User: What chemical problem does this site on the PadR N-terminal domain-containing transcription regulator of a Thermoproteota archaeon pose for a nanobody?

Target: MAPGRGPEMGRRWRWGARGAGLYGLYPTLVLLMISKGHTHGYEIKRRIEELTGSPLPEGLIYVTLRRLEASGLVVSTPVPGDPRGKRVYQLTPAGWQVLSARLAELRAMKGFIDAVLRFYEGGP

Starting nanobody: EVQLVESGGGLVQAGGSLGLSCSASGLTFSRFIMGWYRQAPGKQREFVARIFPDGSTNYADTVKGRFTISRDNAKNTVYLQMNSLKPEDTAVYYCSSDGLFYPEYWGQGTLVTVSS

Advisor: The mostly helical site mixes greasy side chains (Leu25, Val98, Leu106, Met109) with polar and charged ones (Arg67, Ser71, Gln97, Arg102, Glu105). A binder must cover the former while finding partners for polar groups it shields from water. Numbering runs sequentially along each chain, without an antibody scheme. All structures and binding effects here are computed, not measured.

User: How does a candidate with D98E and E104A in CDR3 fare?

Advisor: It is predicted to bind worse than the start. Binder Asp98 and Glu104 originally form salt bridges with target Arg102 and Arg67, respectively. One acid lengthens and the other disappears, leaving no reliable pose to show which change matters.

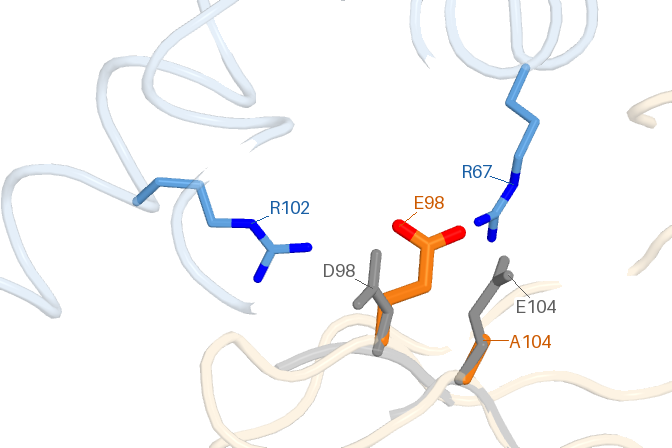
D98E and E104A beside target Arg67 and Arg102, with old side chains gray, new ones orange and target residues blue. These views use one predicted model apiece and draw its polar contacts as dashes; only those that persist from model to model count as bonds in the text.

User: What about F101V in the same loop?

Advisor: Predicted binding is reduced. Binder Phe101 rests against target Leu25 and Met109. The candidate cannot be placed confidently, but valine may be too short to cover that greasy patch.

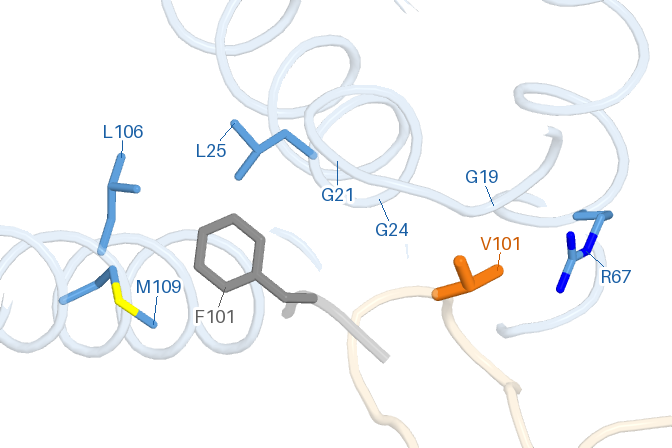
F101V overlaid on the earlier pose, near target Leu25, Leu106 and Met109.

User: And I33T in CDR1?

Advisor: This candidate is predicted to bind worse. Binder Ile33 only grazes target Arg102, and the pose with the more polar threonine is uncertain, so the contacts explain little.

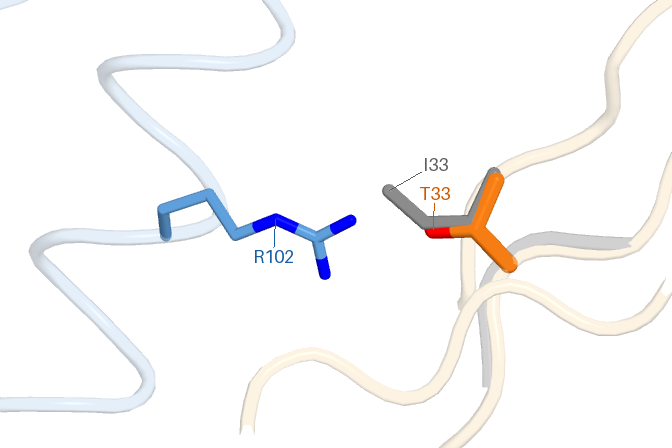
I33T overlaid on the earlier pose, beside target Arg102.

User: What does D98E do alone?

Advisor: Predicted binding is improved, making this the running best. Binder Glu98 keeps the salt bridge to target Arg102 as the pose shifts, and its extra methylene may offer a more comfortable reach. That points to E104A as the liability in the earlier pair.

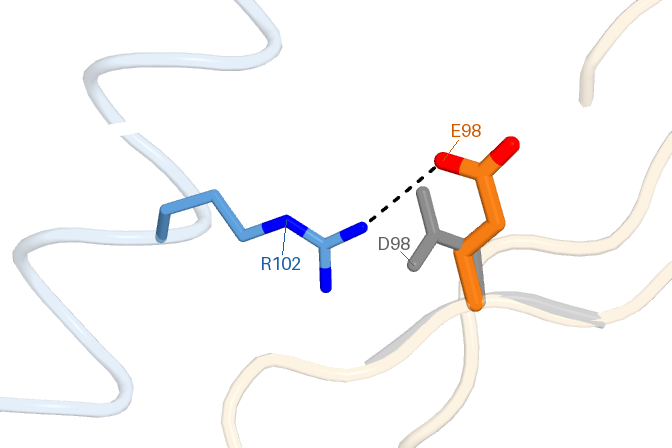
D98E beside target Arg102, with the old binder overlaid on the new pose.

User: Suppose we add R31T in CDR1 and L100N in CDR3?

Advisor: Predicted binding is sharply reduced. Binder Arg31 only brushes target Glu105, whereas binder Leu100 nestles among target Gly24, Leu25, Arg102, Glu105 and Leu106, its backbone hydrogen-bonding to Gly24 and Glu105. No dependable pose emerges, and neither change can be blamed alone.

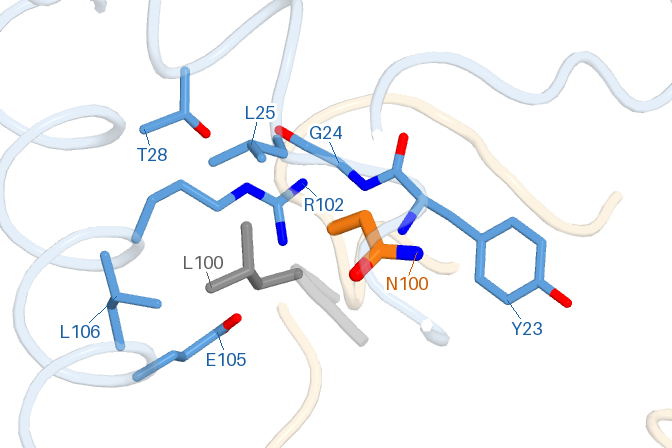
L100N overlaid on the earlier pose, among target Leu25, Thr28, Arg102 and Glu105.

User: How about S56L in CDR2 with Y105Q in CDR3?

Advisor: The pair is predicted to bind worse. Leucine lacks the hydroxyl with which binder Ser56 hydrogen-bonds to target Gln97, while binder Tyr105 has no steady contact to lose. The missing bond may matter, but the new pose is unresolved.

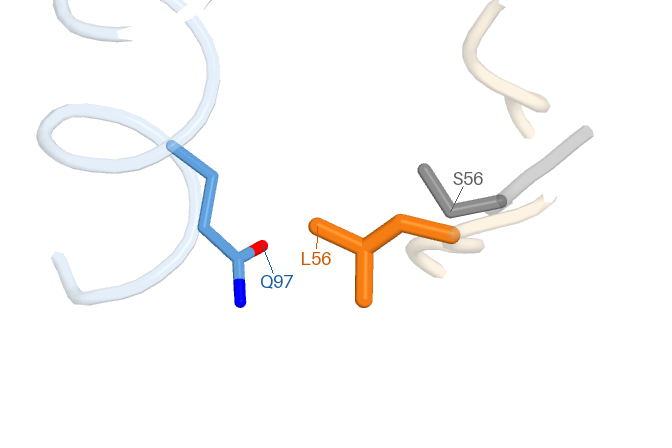
S56L beside target Gln97.

User: And F52L in CDR2 together with L100N?

Advisor: Predicted binding is greatly improved, and both changes join D98E in the running best. Binder Leu52 covers target Gln97, Val98 and Ala101, as phenylalanine does. Binder Asn100 keeps most of leucine's packing while adding hydrogen bonds to target Thr28, Arg102 and Glu105, plus a backbone bond to target Leu25. Its amide, both donor and acceptor, plausibly satisfies this partly polar pocket.

In the shifted pose, binder Arg50 gains a hydrogen bond to target Ser71, binder Ser56 loses its bond to target Gln97, and binder Phe101 leaves target Leu22. Since L100N fares badly alongside R31T, its context evidently matters.

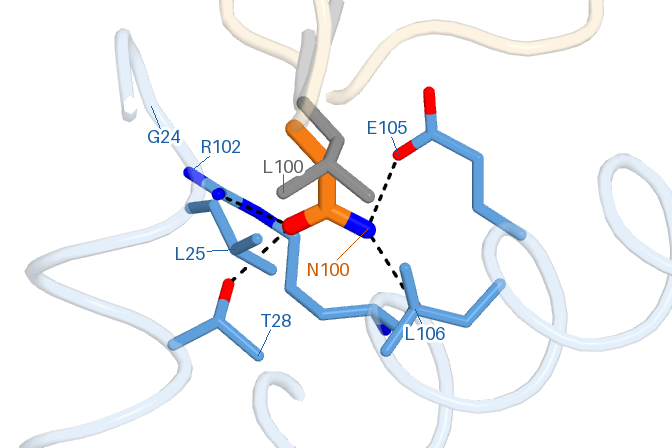
L100N among target Gly24, Leu25, Thr28, Arg102, Glu105 and Leu106.

User: What happens with E104G?

Advisor: It is predicted to bind worse than the running best. The salt bridge to target Arg67 disappears, and binder Gly104 merely skims target Tyr23. Binder Ile33 gains contact with target Val98, apparently too little to replace the charge pair.

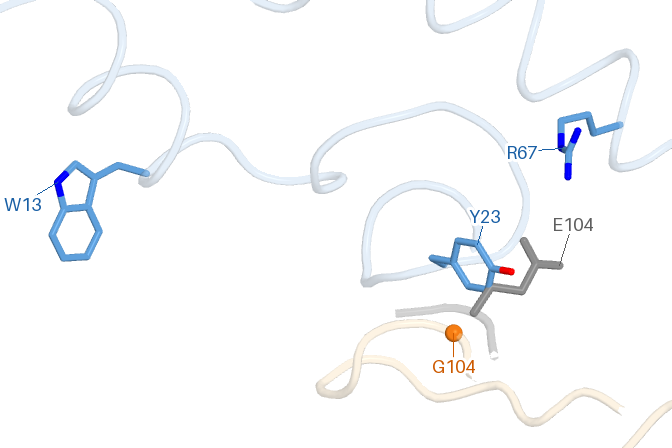
E104G with target Trp13, Tyr23 and Arg67.

User: What of N58R in CDR2 with G99A in CDR3?

Advisor: This candidate is predicted to bind far worse. Binder Asn58 lies against target Ala94 and hydrogen-bonds to target Gln97, while binder Gly99 lightly touches target Gly24, Arg102 and Glu105. Either larger replacement could crowd the interface, though there is no trustworthy pose to check.

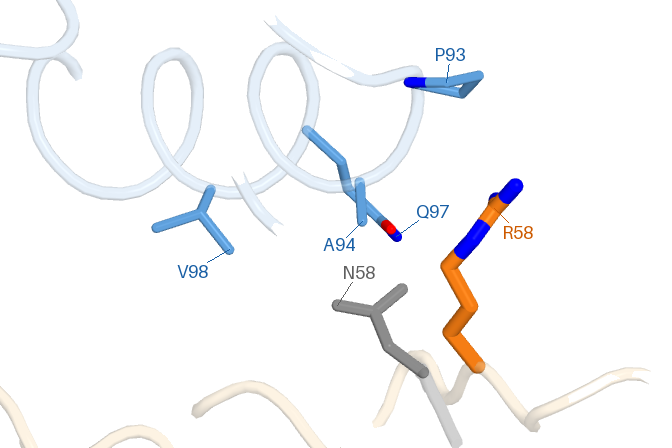
N58R near target Pro93, Ala94, Gln97 and Val98.

User: How do R50K and S56I, both in CDR2, fare?

Advisor: Predicted binding is greatly reduced. Binder Arg50 hydrogen-bonds to the backbone and side chain of target Ser71 and leans on target Leu73, an arrangement lysine may not reproduce despite its matching charge. Isoleucine also adds bulk near target Gln97. With the pose uncertain, either could be responsible.

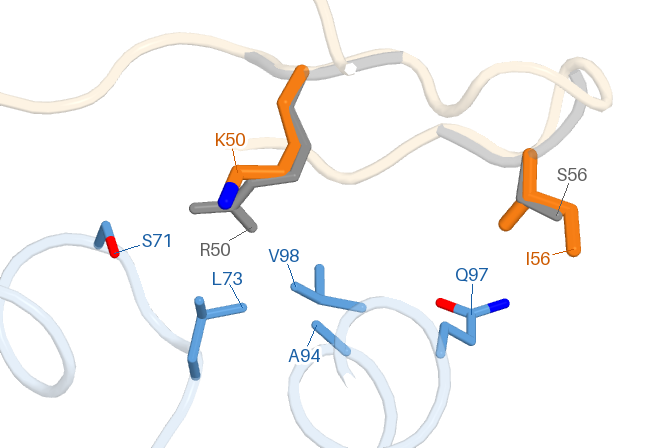
R50K and S56I overlaid on the earlier pose, near target Ser71, Leu73 and Gln97.

User: And L52A with N58T?

Advisor: Together they are predicted to bind much worse. Alanine probably cannot fill binder Leu52's place against target Gln97, Val98 and Ala101, and threonine may miss binder Asn58's hydrogen bond to target Gln97. No confident placement supports choosing between these explanations.

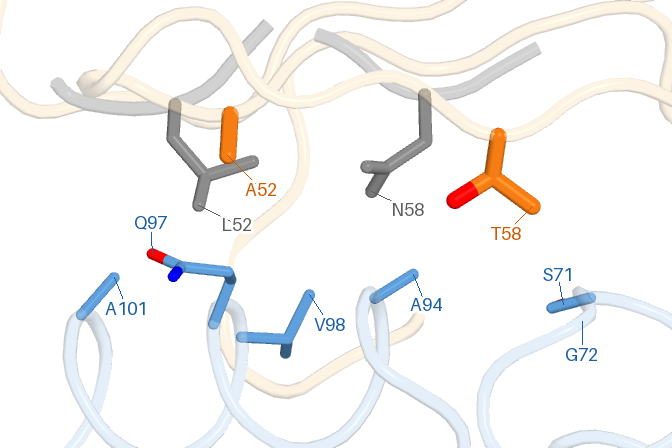
L52A and N58T near target Ala94, Gln97, Val98 and Ala101.

User: What does Y105D do?

Advisor: Predicted binding is reduced. In the running best, binder Tyr105 lies against target Arg11. Aspartate makes no lasting contact despite its complementary charge, suggesting that the ring's reach or surface is useful. Binder Asn100 also loses packing against target Arg102, although binder Ile33 gains some against target Val98.

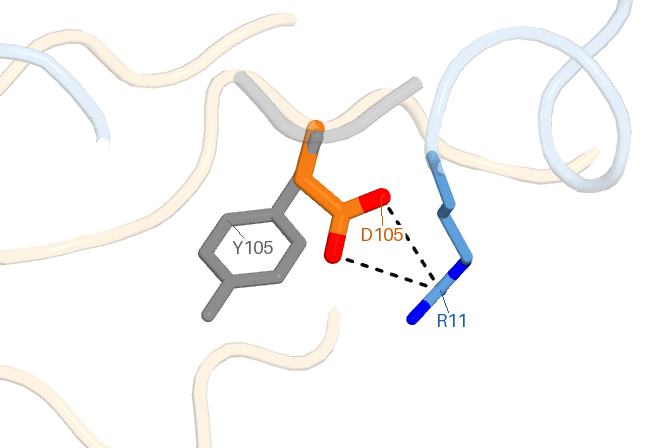
Y105D beside target Arg11.

User: How about N100Q?

Advisor: That candidate is predicted to bind far worse. Binder Gln100 retains the packing and hydrogen bonds to target Thr28 and Glu105, but loses the backbone bonds to target Gly24 and Leu25 and the bond to target Arg102's side chain. The longer amide may displace the loop, even though binder Phe101 gains contact with target Leu25.

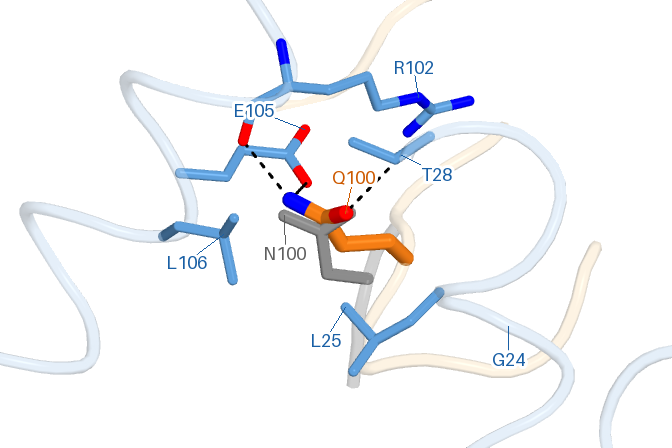
N100Q among target Gly24, Leu25, Thr28, Arg102 and Glu105.

User: And restoring leucine with N100L?

Advisor: Predicted binding is reduced. Binder Leu100 still fills the pocket but makes none of asparagine's hydrogen bonds, and binder Phe101 loses contact with target Glu105. This isolates a benefit of asparagine when binder Leu52 is present, most likely from polar pairing.

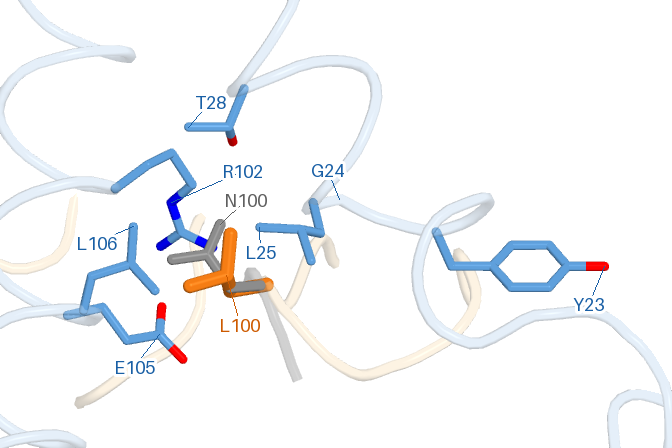
N100L among target Leu25, Thr28, Arg102, Glu105 and Leu106.

User: What about T28P in the binder's CDR1 with S56T?

Advisor: This candidate is predicted to bind better and becomes the running best. Binder Thr56 settles against target Gln97, which serine hardly reaches, perhaps thanks to the added methyl group. Binder position 28 has no steady target contact before or after, though proline could stiffen its loop. The credit cannot be divided.

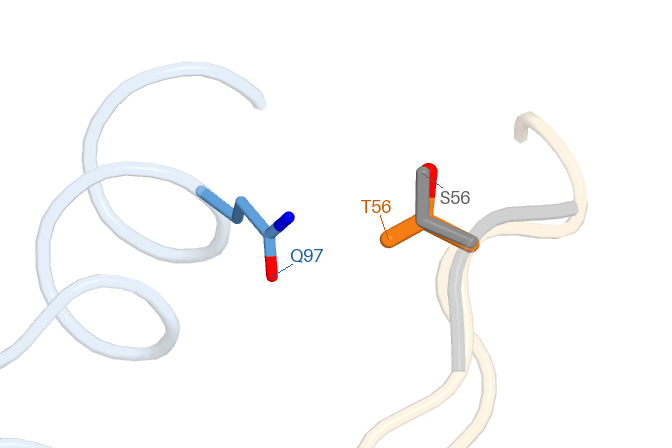
S56T beside target Gln97.

User: How does N100W fare?

Advisor: Predicted binding is strongly reduced. Binder Trp100 presses against target Leu25, Thr28, Arg102, Glu105 and Leu106, but of asparagine's hydrogen bonds keeps only the one from its backbone to target Glu105. Binder Phe101 also slips off that glutamate. Bulk seems a poor substitute for a fitted amide.

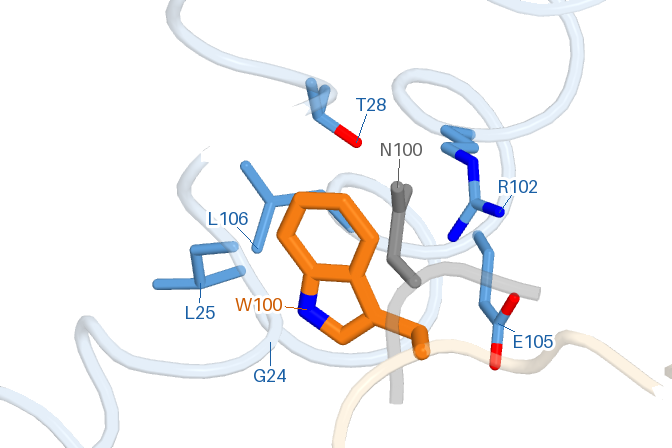
N100W among target Leu25, Thr28, Arg102, Glu105 and Leu106.

User: And F32I in CDR1 with Y102W in CDR3?

Advisor: The pair is predicted to bind worse. Binder position 32 makes no steady contact either way, and binder position 102 trades a glancing touch on target Gly24 for one on Glu105. The cost may be indirect. The shifted pose adds some CDR2 packing, but breaks binder Glu104's salt bridge to target Arg67 and the packing of binder Ile33 and Asn100 against target Arg102.

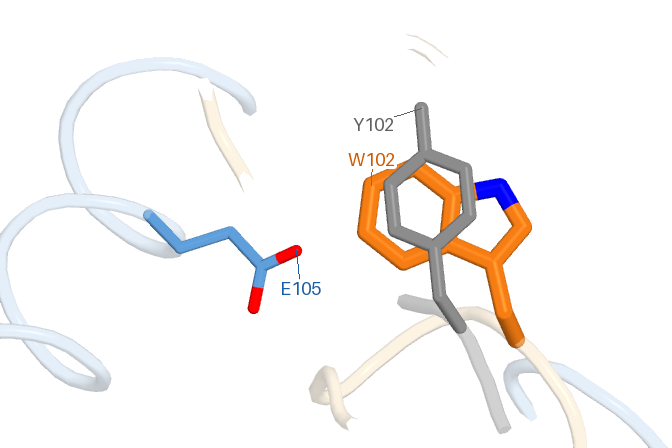
Y102W beside target Glu105.

User: What happens with R50G and G99E?

Advisor: Predicted binding is greatly reduced. R50G removes the side chain that holds target Ser71 and Leu73, while G99E introduces bulk and negative charge near target Glu105. Both are plausible penalties, but the candidate has no reliable pose.

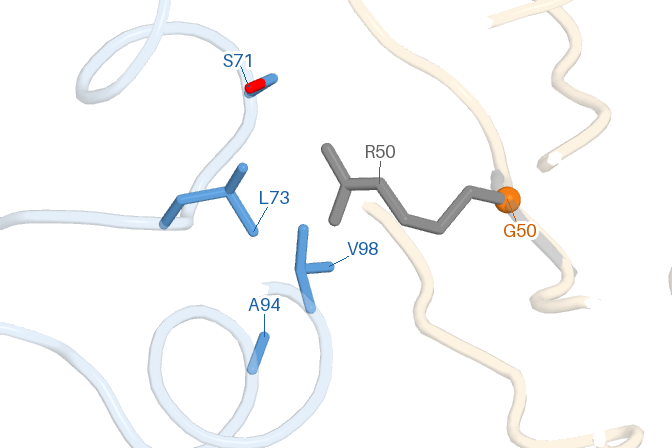
R50G overlaid on the earlier pose, near target Ser71, Leu73, Ala94 and Val98.

User: Which design is best overall?

Advisor: The one carrying T28P, F52L, S56T, D98E and L100N, which has a confidently modelled interface and is predicted to bind far better than the start.

Final nanobody: EVQLVESGGGLVQAGGSLGLSCSASGLPFSRFIMGWYRQAPGKQREFVARILPDGTTNYADTVKGRFTISRDNAKNTVYLQMNSLKPEDTAVYYCSSEGNFYPEYWGQGTLVTVSS

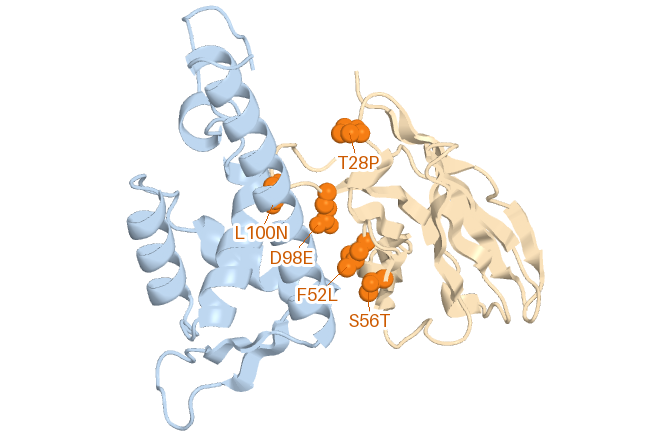
The final complex, with the target pale blue, the binder pale orange and side chains that differ from the start as orange spheres.

User: So what does this target want from a binder?

Advisor: The predictions favor asparagine at binder position 100, a compact amide that packs between target Leu25 and Leu106 while hydrogen-bonding to target Thr28, Glu105 and nearby backbone. Elsewhere in CDR3, they favor a large hydrophobe, Phe101, against target Met109 and an acid at 104 facing target Arg67. Glutamate at binder 98 and tyrosine at 105 are also preferred, though neither is a main contact in the final pose.

On the binder's other loops, the favored design has Arg50 bonding to target Ser71, aliphatic Leu52 on target Val98, small polar Thr56 and Asn58 around target Gln97, and Ile33 against target Arg102. The CDR2 evidence comes from paired changes, so it is less specific.

The predictions argue against a longer or greasier side chain at binder 100, shrinking 101, making 33 polar or removing the acid at 104. More tentatively, they discourage replacing binder Arg50 or Asn58, or enlarging binder Gly99.